Designing a nanobody against ICP-18 of Frog virus 3

How do you cover a protein surface where oily side chains lie beside charged ones and exposed backbone? Burying the oily groups pays, but every polar group stripped of water needs a new partner. That is the problem posed by this site on the immediate early protein ICP-18 of Frog virus 3.

Target sequence: MRMIQAYLCDSVSGEPYTCKGDLCEIPFNRNFTIDLVNLSVSTEFQVKITMTPHHDLGTFVVEPKNVFSIKRAVKGDAAFKVERAAGWLPDTPQVLTLFVYERLNPVEWHSECMYENLETDGGTVIVPGEATGQRFGTATEVPTMFLFKSMFVVKGV

Starting nanobody (VHH): EVQLLESGGGLVQPGGSLRLSCAASGRTRYSHFMAWFRQAPGKERELVSEIIGVDGTNYADSVKGRFTISRDNSKNTLYLQMNSLKPEDTAVYYCNAKFVGGSNAYDYWGQGTLVTVSS

Here is the predicted structure of the unmutated complex.
């Protein structure tokens, strides 16, 4: 069993979609999240996520025994959603590719890796927001070891 | 605010059965970490069983084959079916779940429900 797992989830309920192998069928016009679930008690994982064709969604750090719920790409503020292609164009599945790394020597002061803790000052409370409300911080660079690559083939239904 | 409430504890004879429930209230989403813990008098709190991710389950060795963890996502409720109860199972049982708030998930705990198995 892998100590880090990924799920595509409905944005409202948080319920994971069941995929058949790599194929995940997601209802049209529904926002979804990519939830990274770290089952390890001590290991931080670093996950780079891309979408076809070569769209970098960002690189994310997941704390031990926690979840990182990704609601949007690092660049841009639109939620992830499956929309039907124009009526005369065939639907083309999107491929999400995850590159998973173990972060080495996690005891370096990584308190700033809490992503929400790097919010701008001004009394702003970090809460689940609209699609434009998710904020990302920066993580300290550390040595990493590549573990595996995983994919989701996302098709609308 | 999220609250977890356990129910179903009580007094039962050895060999008996109980079913514990944990209902989540408030603004909750699906949880990728749900668990039952227990604490007997004079002992540290210990993990009894957990559901991780979608369908991963783990059990303490002392309860394997006797206890079954399950959940009903439509009711946001966690269950623990306890069969073949032994005096050693006497404890306060606590529900634990992580719910996403922002990007990360936070731990929530119930108040506990007492299970007494008396010979």
């Amino acid at each position: 069993m892998r100590m880090i797992q990924a799920y595509l989830c409905d944005s409202v309920s948080g319920e994971p979609y069941t995929c058949k192998g790599d194929l995940c069928e997601i209802p049209f016009n529904r926002n979804f999240t990519i939830d990274l679930v770290n089952l390890s008690v001590s290991t931080e994982f670093q996950v780079k996520i891309t979408m076809t064709p070569h769209h970098d969604l960002g690189t994310f750090v997941v704390e031990p025994k926690n979840v990182f719920s990704i609601k949007r790409a690092v660049k841009g503020d639109a939620a992830f959603k499956v929309e039907r292609a124009a009526g005369w164009l065939p639907d083309t599945p999107q491929v999400l590719t995850l590159f998973v790394y173990e972060r080495l020597n996690p005891v370096e002061w990584h308190s700033e890796c809490m992503y929400e803790n790097l919010e701008t000052d001004g009394g702003t409370v970090i809460v689940p927001g609209e699609a434009t409300g998710q904020r990302f911080g920066t993580a300290t660079e550390v040595p990493t070891m590549f573990l595996f690559k995983s994919m989701f083939v996302v098709k609308g239904v | 605010e999220v609250q977890l409430l356990e129910s179903g504890g009580g007094l039962v004879q050895p060999g008996g059965s109980l079913r514990l429930s944990c209902a989540a209230s408030g603004r909750t989403r699906y949880s990728h970490f749900m668990a039952w813990f227990r604490q007997a008098p004079g002992k540290e709190r210990e993990l009894v069983s957990e559901i991780i991710g979608v369908d991963g389950t783990n059990y303490a060795d002392s309860v394997k084959g006797r206890f079954t963890i399950s959940r009903d996502n439509s009711k946001n409720t966690l269950y623990l079916q306890m069969n073949s109860l032994k005096p050693e199972d006497t404890a306060v049982y606590y529900c634990n779940a992580k719910f996403v708030g922002g990007s990360n998930a936070y731990d929530y705990w119930g108040q506990g429900t007492l299970v007494t198995v008396s010979s």

Residues are numbered sequentially along each chain, without an antibody numbering scheme. Nothing was measured in a laboratory: every structure and every effect is a computed prediction. Each candidate makes substitutions in the running best, initially the starting nanobody, and is compared with it.

1. R29G and S103D change the binder's Arg29, in CDR1, which rests against target Ser13, and its Ser103, in CDR3, which touches target Phe68 and hydrogen-bonds with Ser69 and Gln134. Which way does affinity move? Sharply downward, in the prediction, and no reliable bound arrangement emerges. Losing a side chain and adding a charge could each be costly, but their effects cannot be separated here.

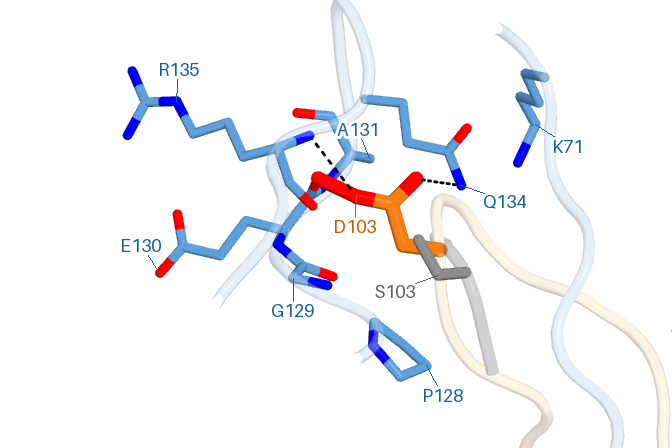
S103D near target Pro128, Glu130 and Gln134, with the old side chain gray, the new one orange and target residues blue. Throughout, dashed lines are the polar contacts of just the one model drawn; only those that persist from model to model count as bonds in the text.

2. G102A adds a methyl group to the binder's Gly102, in CDR3, whose backbone hydrogen-bonds to target Lys71. Should you worry about binding? No, it is predicted to stay about the same. Ala102 keeps that bond and adds one to target Gln134, while binder Gly101 also bonds to Lys71. A methyl apparently fits without paying off, so glycine stays.

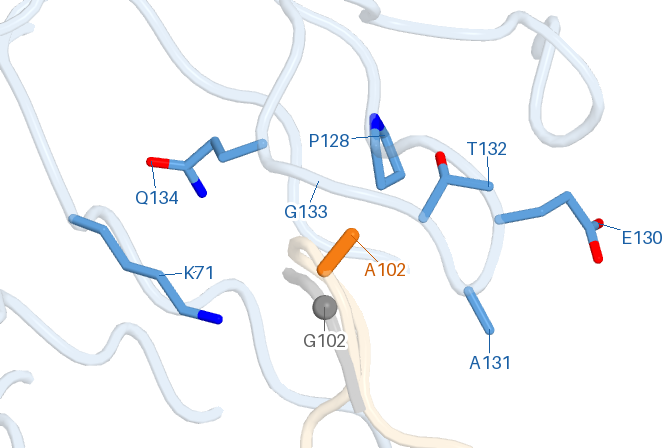
G102A with target Lys71, Ala131 and Gln134.

3. V54I enlarges the binder's Val54, in CDR2, which lies against target Tyr7 and Pro16. Does the nanobody bind better? No, predicted binding holds about level. Ile54 keeps both neighbors and gains a backbone hydrogen bond to Tyr7. Valine probably covers this patch well enough, and it is retained.

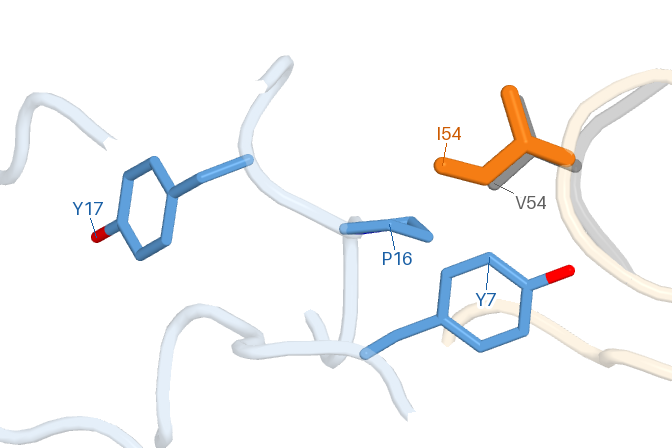
V54I with target Tyr7, Pro16 and Tyr17.

4. R29N shortens the binder's arginine beside target Ser13, and F33Y adds a hydroxyl to its Phe33, in CDR1, which nestles among target Val37, Leu39, Lys65, Asn66 and Val67. Does the pair weaken or strengthen association? It is predicted to weaken it greatly, leaving the docking uncertain. A hydroxyl may be hard to bury in that largely oily patch, though Asn29 could also be responsible.

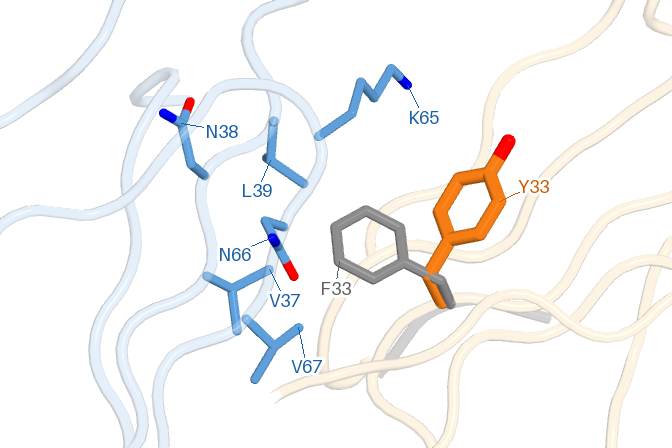
F33Y with target Val37, Leu39, Lys65 and Val67.

5. I52L reshapes the binder's CDR2 side chain that touches target Leu39, while G102D puts an acid on its glycine bonded to target Lys71. What would you expect of binding? The prediction is that it strengthens, and this candidate becomes the running best. Leu52 only grazes target Leu39 and Lys65. Asp102 keeps the backbone bond to Lys71, leans against target Gln134 and hydrogen-bonds to that residue's backbone. A negative charge near a lysine is plausibly helpful, but neither substitution is tested alone.

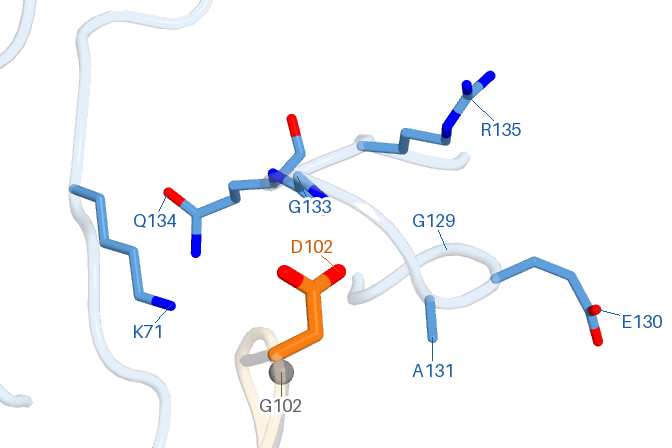
G102D with target Lys71, Ala131, Gln134 and Arg135.

6. S103G removes the side chain of the binder's Ser103, which now touches target Phe68 and Pro128, bonds to Gln134 and pairs backbones with Ser69. Does the candidate retain, exceed or fall short of the running best's binding? It roughly retains it, as modelled. Gly103 keeps only the Ser69 pairing, and binder Asp102 and Ala105 lose their respective links to target Lys71 and Val67. The backbone may matter more here than the hydroxyl. With nothing gained, serine stays.

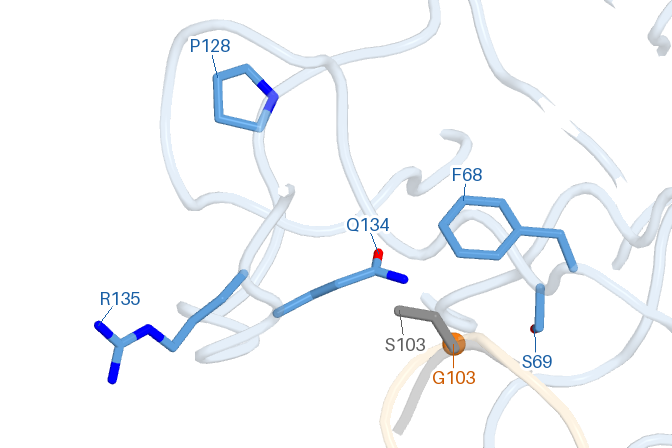
S103G with target Phe68, Ser69, Pro128 and Gln134.

7. F33E replaces the binder's ring among target Val37, Leu39 and Val67 with an acid. A105Q enlarges its Ala105, in CDR3, which touches target Val67 and bonds through its backbone to Asn66. Where does affinity go? Predicted affinity falls steeply, and the complex cannot be placed with confidence. Both substitutions put polar groups against hydrophobic surface, so either could be the cause.

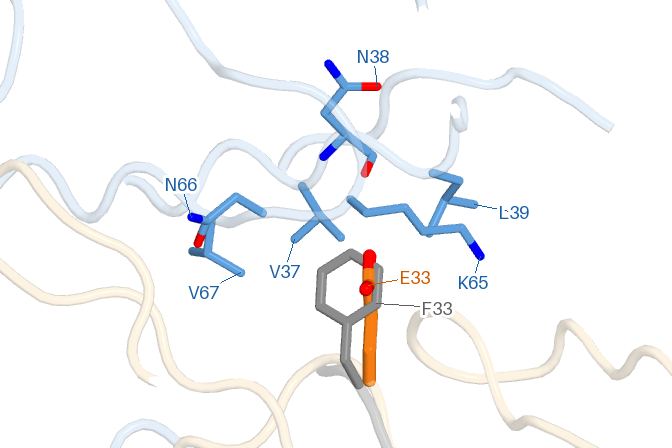
F33E, with the variant laid onto the earlier design's pose, beside target Val37, Leu39 and Val67.

8. E50Y changes the binder's Glu50, in CDR2, which forms a salt bridge with target Lys65, and V54I again enlarges its valine beside target Tyr7 and Pro16. Is there cause for concern? Yes, binding is predicted to be far worse, with no dependable docking. Since V54I alone was neutral in the starting design, suspicion falls on trading the charged glutamate for a bulky, neutral ring.

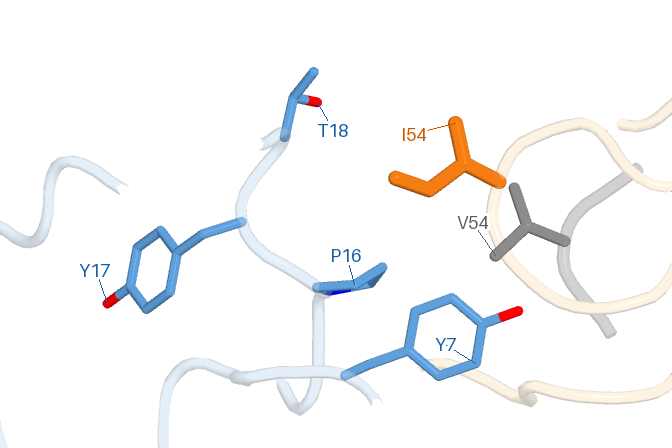
V54I with target Tyr7, Pro16, Tyr17 and Thr18.

9. S103R puts a long, positive side chain in place of the binder's serine that meets target Phe68, Ser69, Pro128 and Gln134. Does binding improve? No, it is predicted to worsen. Arg103 lies against target Glu130 and Ala131 instead, the Ser69 pairing disappears, and binder Ala105 loses its bond to target Asn66. Given that glycine was tolerated, arginine probably pushes the loop away from the target strand.

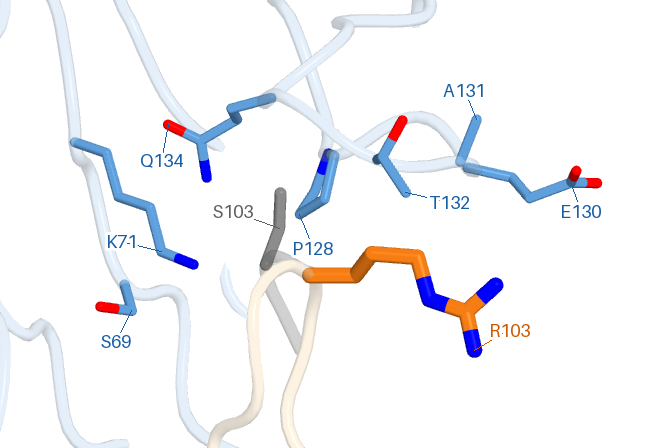
S103R with target Ser69, Pro128, Glu130 and Ala131.

10. H32F changes the binder's His32, in CDR1, which touches target Tyr7, Val37 and Val67 and hydrogen-bonds to Asp35. Is association weakened or strengthened? Strengthened, by the prediction, and Phe32 joins the running best. It gives up the hydrogen bond but still touches all those residues and also reaches target Cys9 and Pro16. Filling this mostly hydrophobic surface with a larger, nonpolar ring seems worth more than the bond.

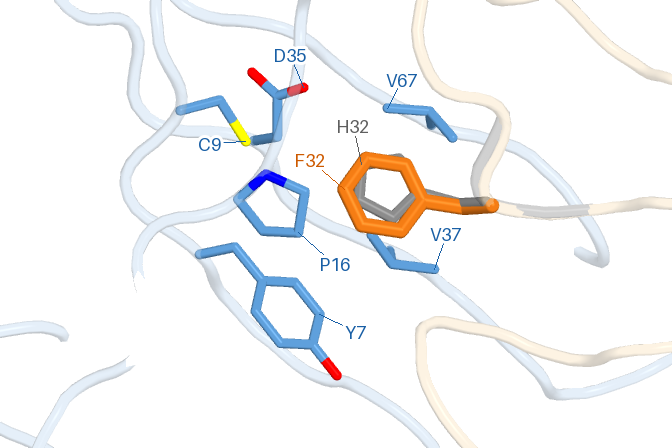
H32F with target Tyr7, Cys9, Pro16, Asp35, Val37 and Val67.

11. E50D shortens the binder's acid paired with target Lys65, and G53P stiffens CDR2 at its Gly53, which just brushes target Gln5 and Leu39. What might this do to binding? It is predicted to weaken it severely, and no trustworthy complex forms. Aspartate keeps the charge but may not reach the lysine, while proline may distort the loop. The blame cannot be divided.

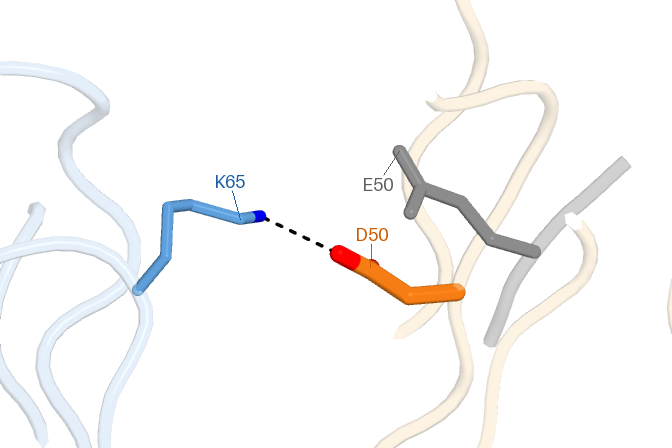
E50D with target Lys65.

12. E50L alone swaps the binder's salt-bridge partner for target Lys65 for a hydrocarbon side chain. Does the candidate match, beat or trail the running best? Its predicted binding trails by a long way. Leu50 finds no lasting partner. Binder Ser103 also leaves target Phe68, and binder Arg29 trades a bond to target Val12 for contact with Gly14. Together with the tyrosine and aspartate candidates, this suggests that the position needs both glutamate's charge and its reach.

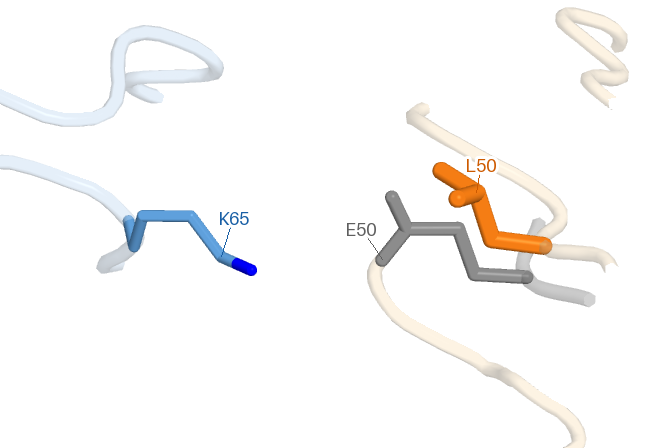
E50L with target Lys65.

13. R29L replaces the binder's arginine, which now bonds to the backbone of target Ser11 and Val12 and touches Ser13. V100A trims its Val100, in CDR3, which sits against target Val67 and Ser69. In which direction does affinity shift? Downward, according to the prediction. Leu29 makes no consistent contact, and Ala100 only skims target Ser69 and Lys71. Binder Asn104 gains bonds to the backbone of target Val61 and Glu63, but binder Phe32, Asp102 and Ser103 lose their respective links to target Val67, Lys71 and Ser69. The interface appears to slide, and either substitution could be why.

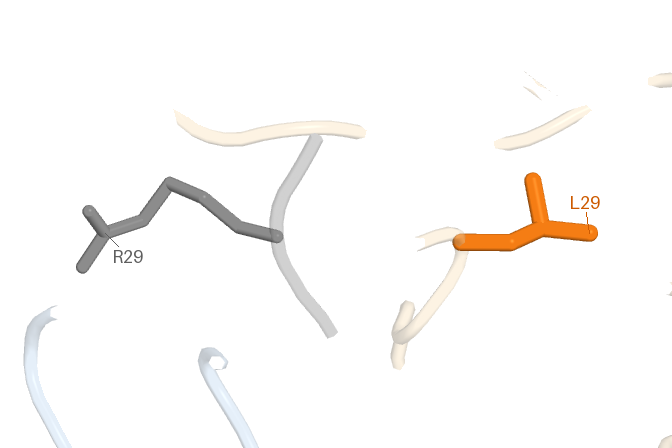
R29L, with the old binder laid onto the new pose and no target residue near enough to draw.

14. A105S adds a hydroxyl to the binder's alanine, which touches target Val67 and bonds through its backbone to Asn66. Could so small a change hurt? Yes, predicted binding worsens. Ser105 still hydrogen-bonds to Asn66, but the Val67 contact goes, as does binder Ser103's contact with target Pro128. A plain methyl probably suits the valine better, which also fits the glutamine candidate.

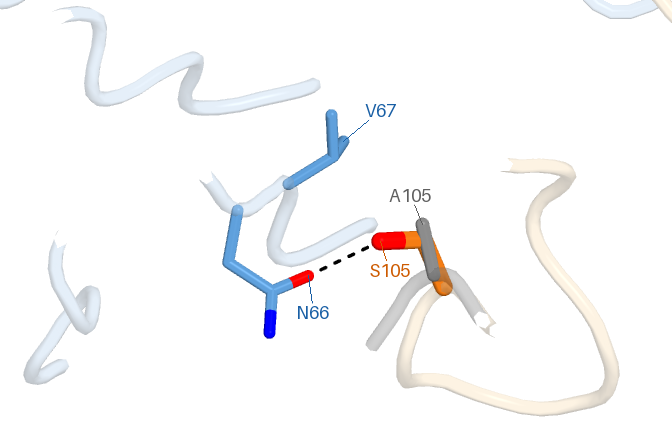
A105S with target Asn66 and Val67.

15. D102K reverses the charge of the binder's Asp102, which bonds through its backbone to target Lys71 and now rests on Ala131. Does that give tighter binding? No, it is predicted to be much weaker. Lys102 has no stable contact, binder Gly101 loses target Lys71, and binder Val100 loses target Ser69. Binder Arg29 switches a bond from target Val12 to Ser69. Since glycine, alanine and aspartate all fit here, bulk or repulsion from Lys71 is the likely trouble.

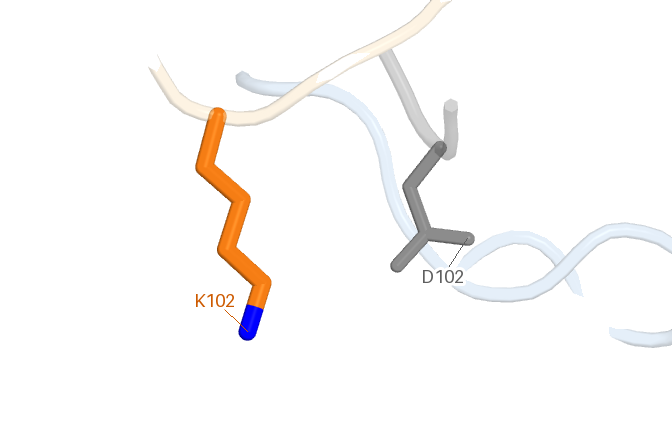
D102K, with the old binder laid onto the new pose and no target residue within drawing range.

16. K98E reverses the charge of the binder's Lys98, in CDR3, which only lightly meets target Lys65. D102M replaces its aspartate beside target Lys71 and Ala131 with a long, neutral chain. Does association loosen or tighten? It loosens greatly in the prediction, with no convincing bound structure. Methionine may be too large, as lysine may have been, but Glu98's part is unknown.

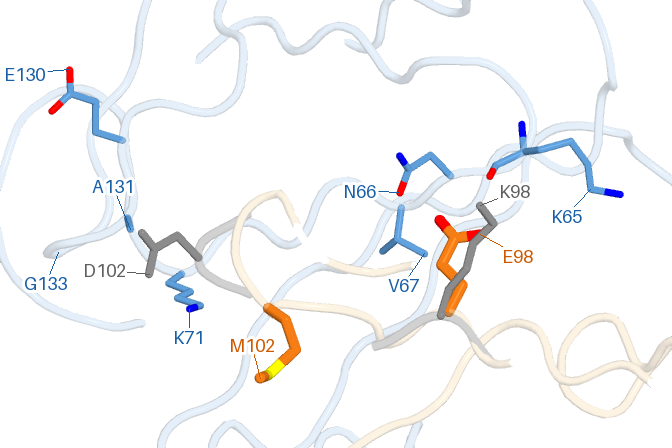
D102M and K98E, with the variant laid onto the earlier design's pose, near target Lys65, Lys71 and Ala131.

The best design overall is candidate 10, carrying H32F, I52L and G102D. It has a confidently modelled interface and is predicted to bind far better than the starting nanobody.

Final sequence: EVQLLESGGGLVQPGGSLRLSCAASGRTRYSFFMAWFRQAPGKERELVSEILGVDGTNYADSVKGRFTISRDNSKNTLYLQMNSLKPEDTAVYYCNAKFVGDSNAYDYWGQGTLVTVSS

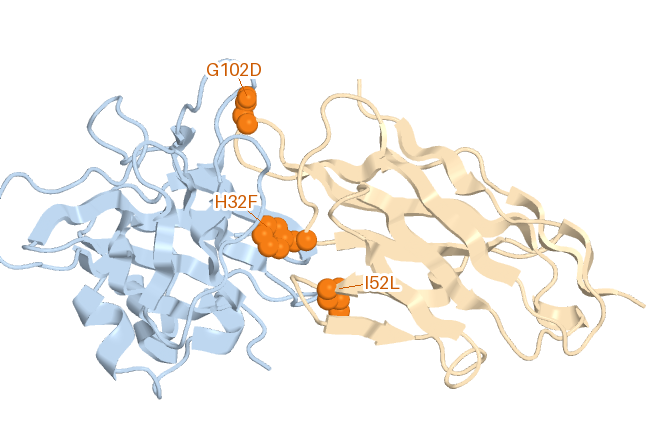
The whole final complex, with the target pale blue, the binder pale orange and side chains that differ from the start as orange spheres.

The predictions favor a hydrophobic center with well-matched polar edges. At the center, they favor phenylalanine at binder position 32, spanning target Tyr7, Cys9, Pro16, Val37 and Val67. Binder Phe33 and Val100 seem worth keeping too, though they were changed only in pairs, and Ala105 suits target Val67 better than serine does. Position 54 accepts valine or isoleucine.

At the edges, they favor binder Glu50 opposite target Lys65, and a compact CDR3 whose backbone can reach target Asn66, Ser69 and Lys71. That means serine or glycine at 103 and a short residue at 102, where aspartate did best in company with Leu52. Binder Arg29 and Tyr30 hold the target loop from Ser11 to Pro16, although their separate worth is untested. The predictions argue against removing the salt bridge, placing polar groups on the oily center, and putting long, positive side chains at 102 or 103.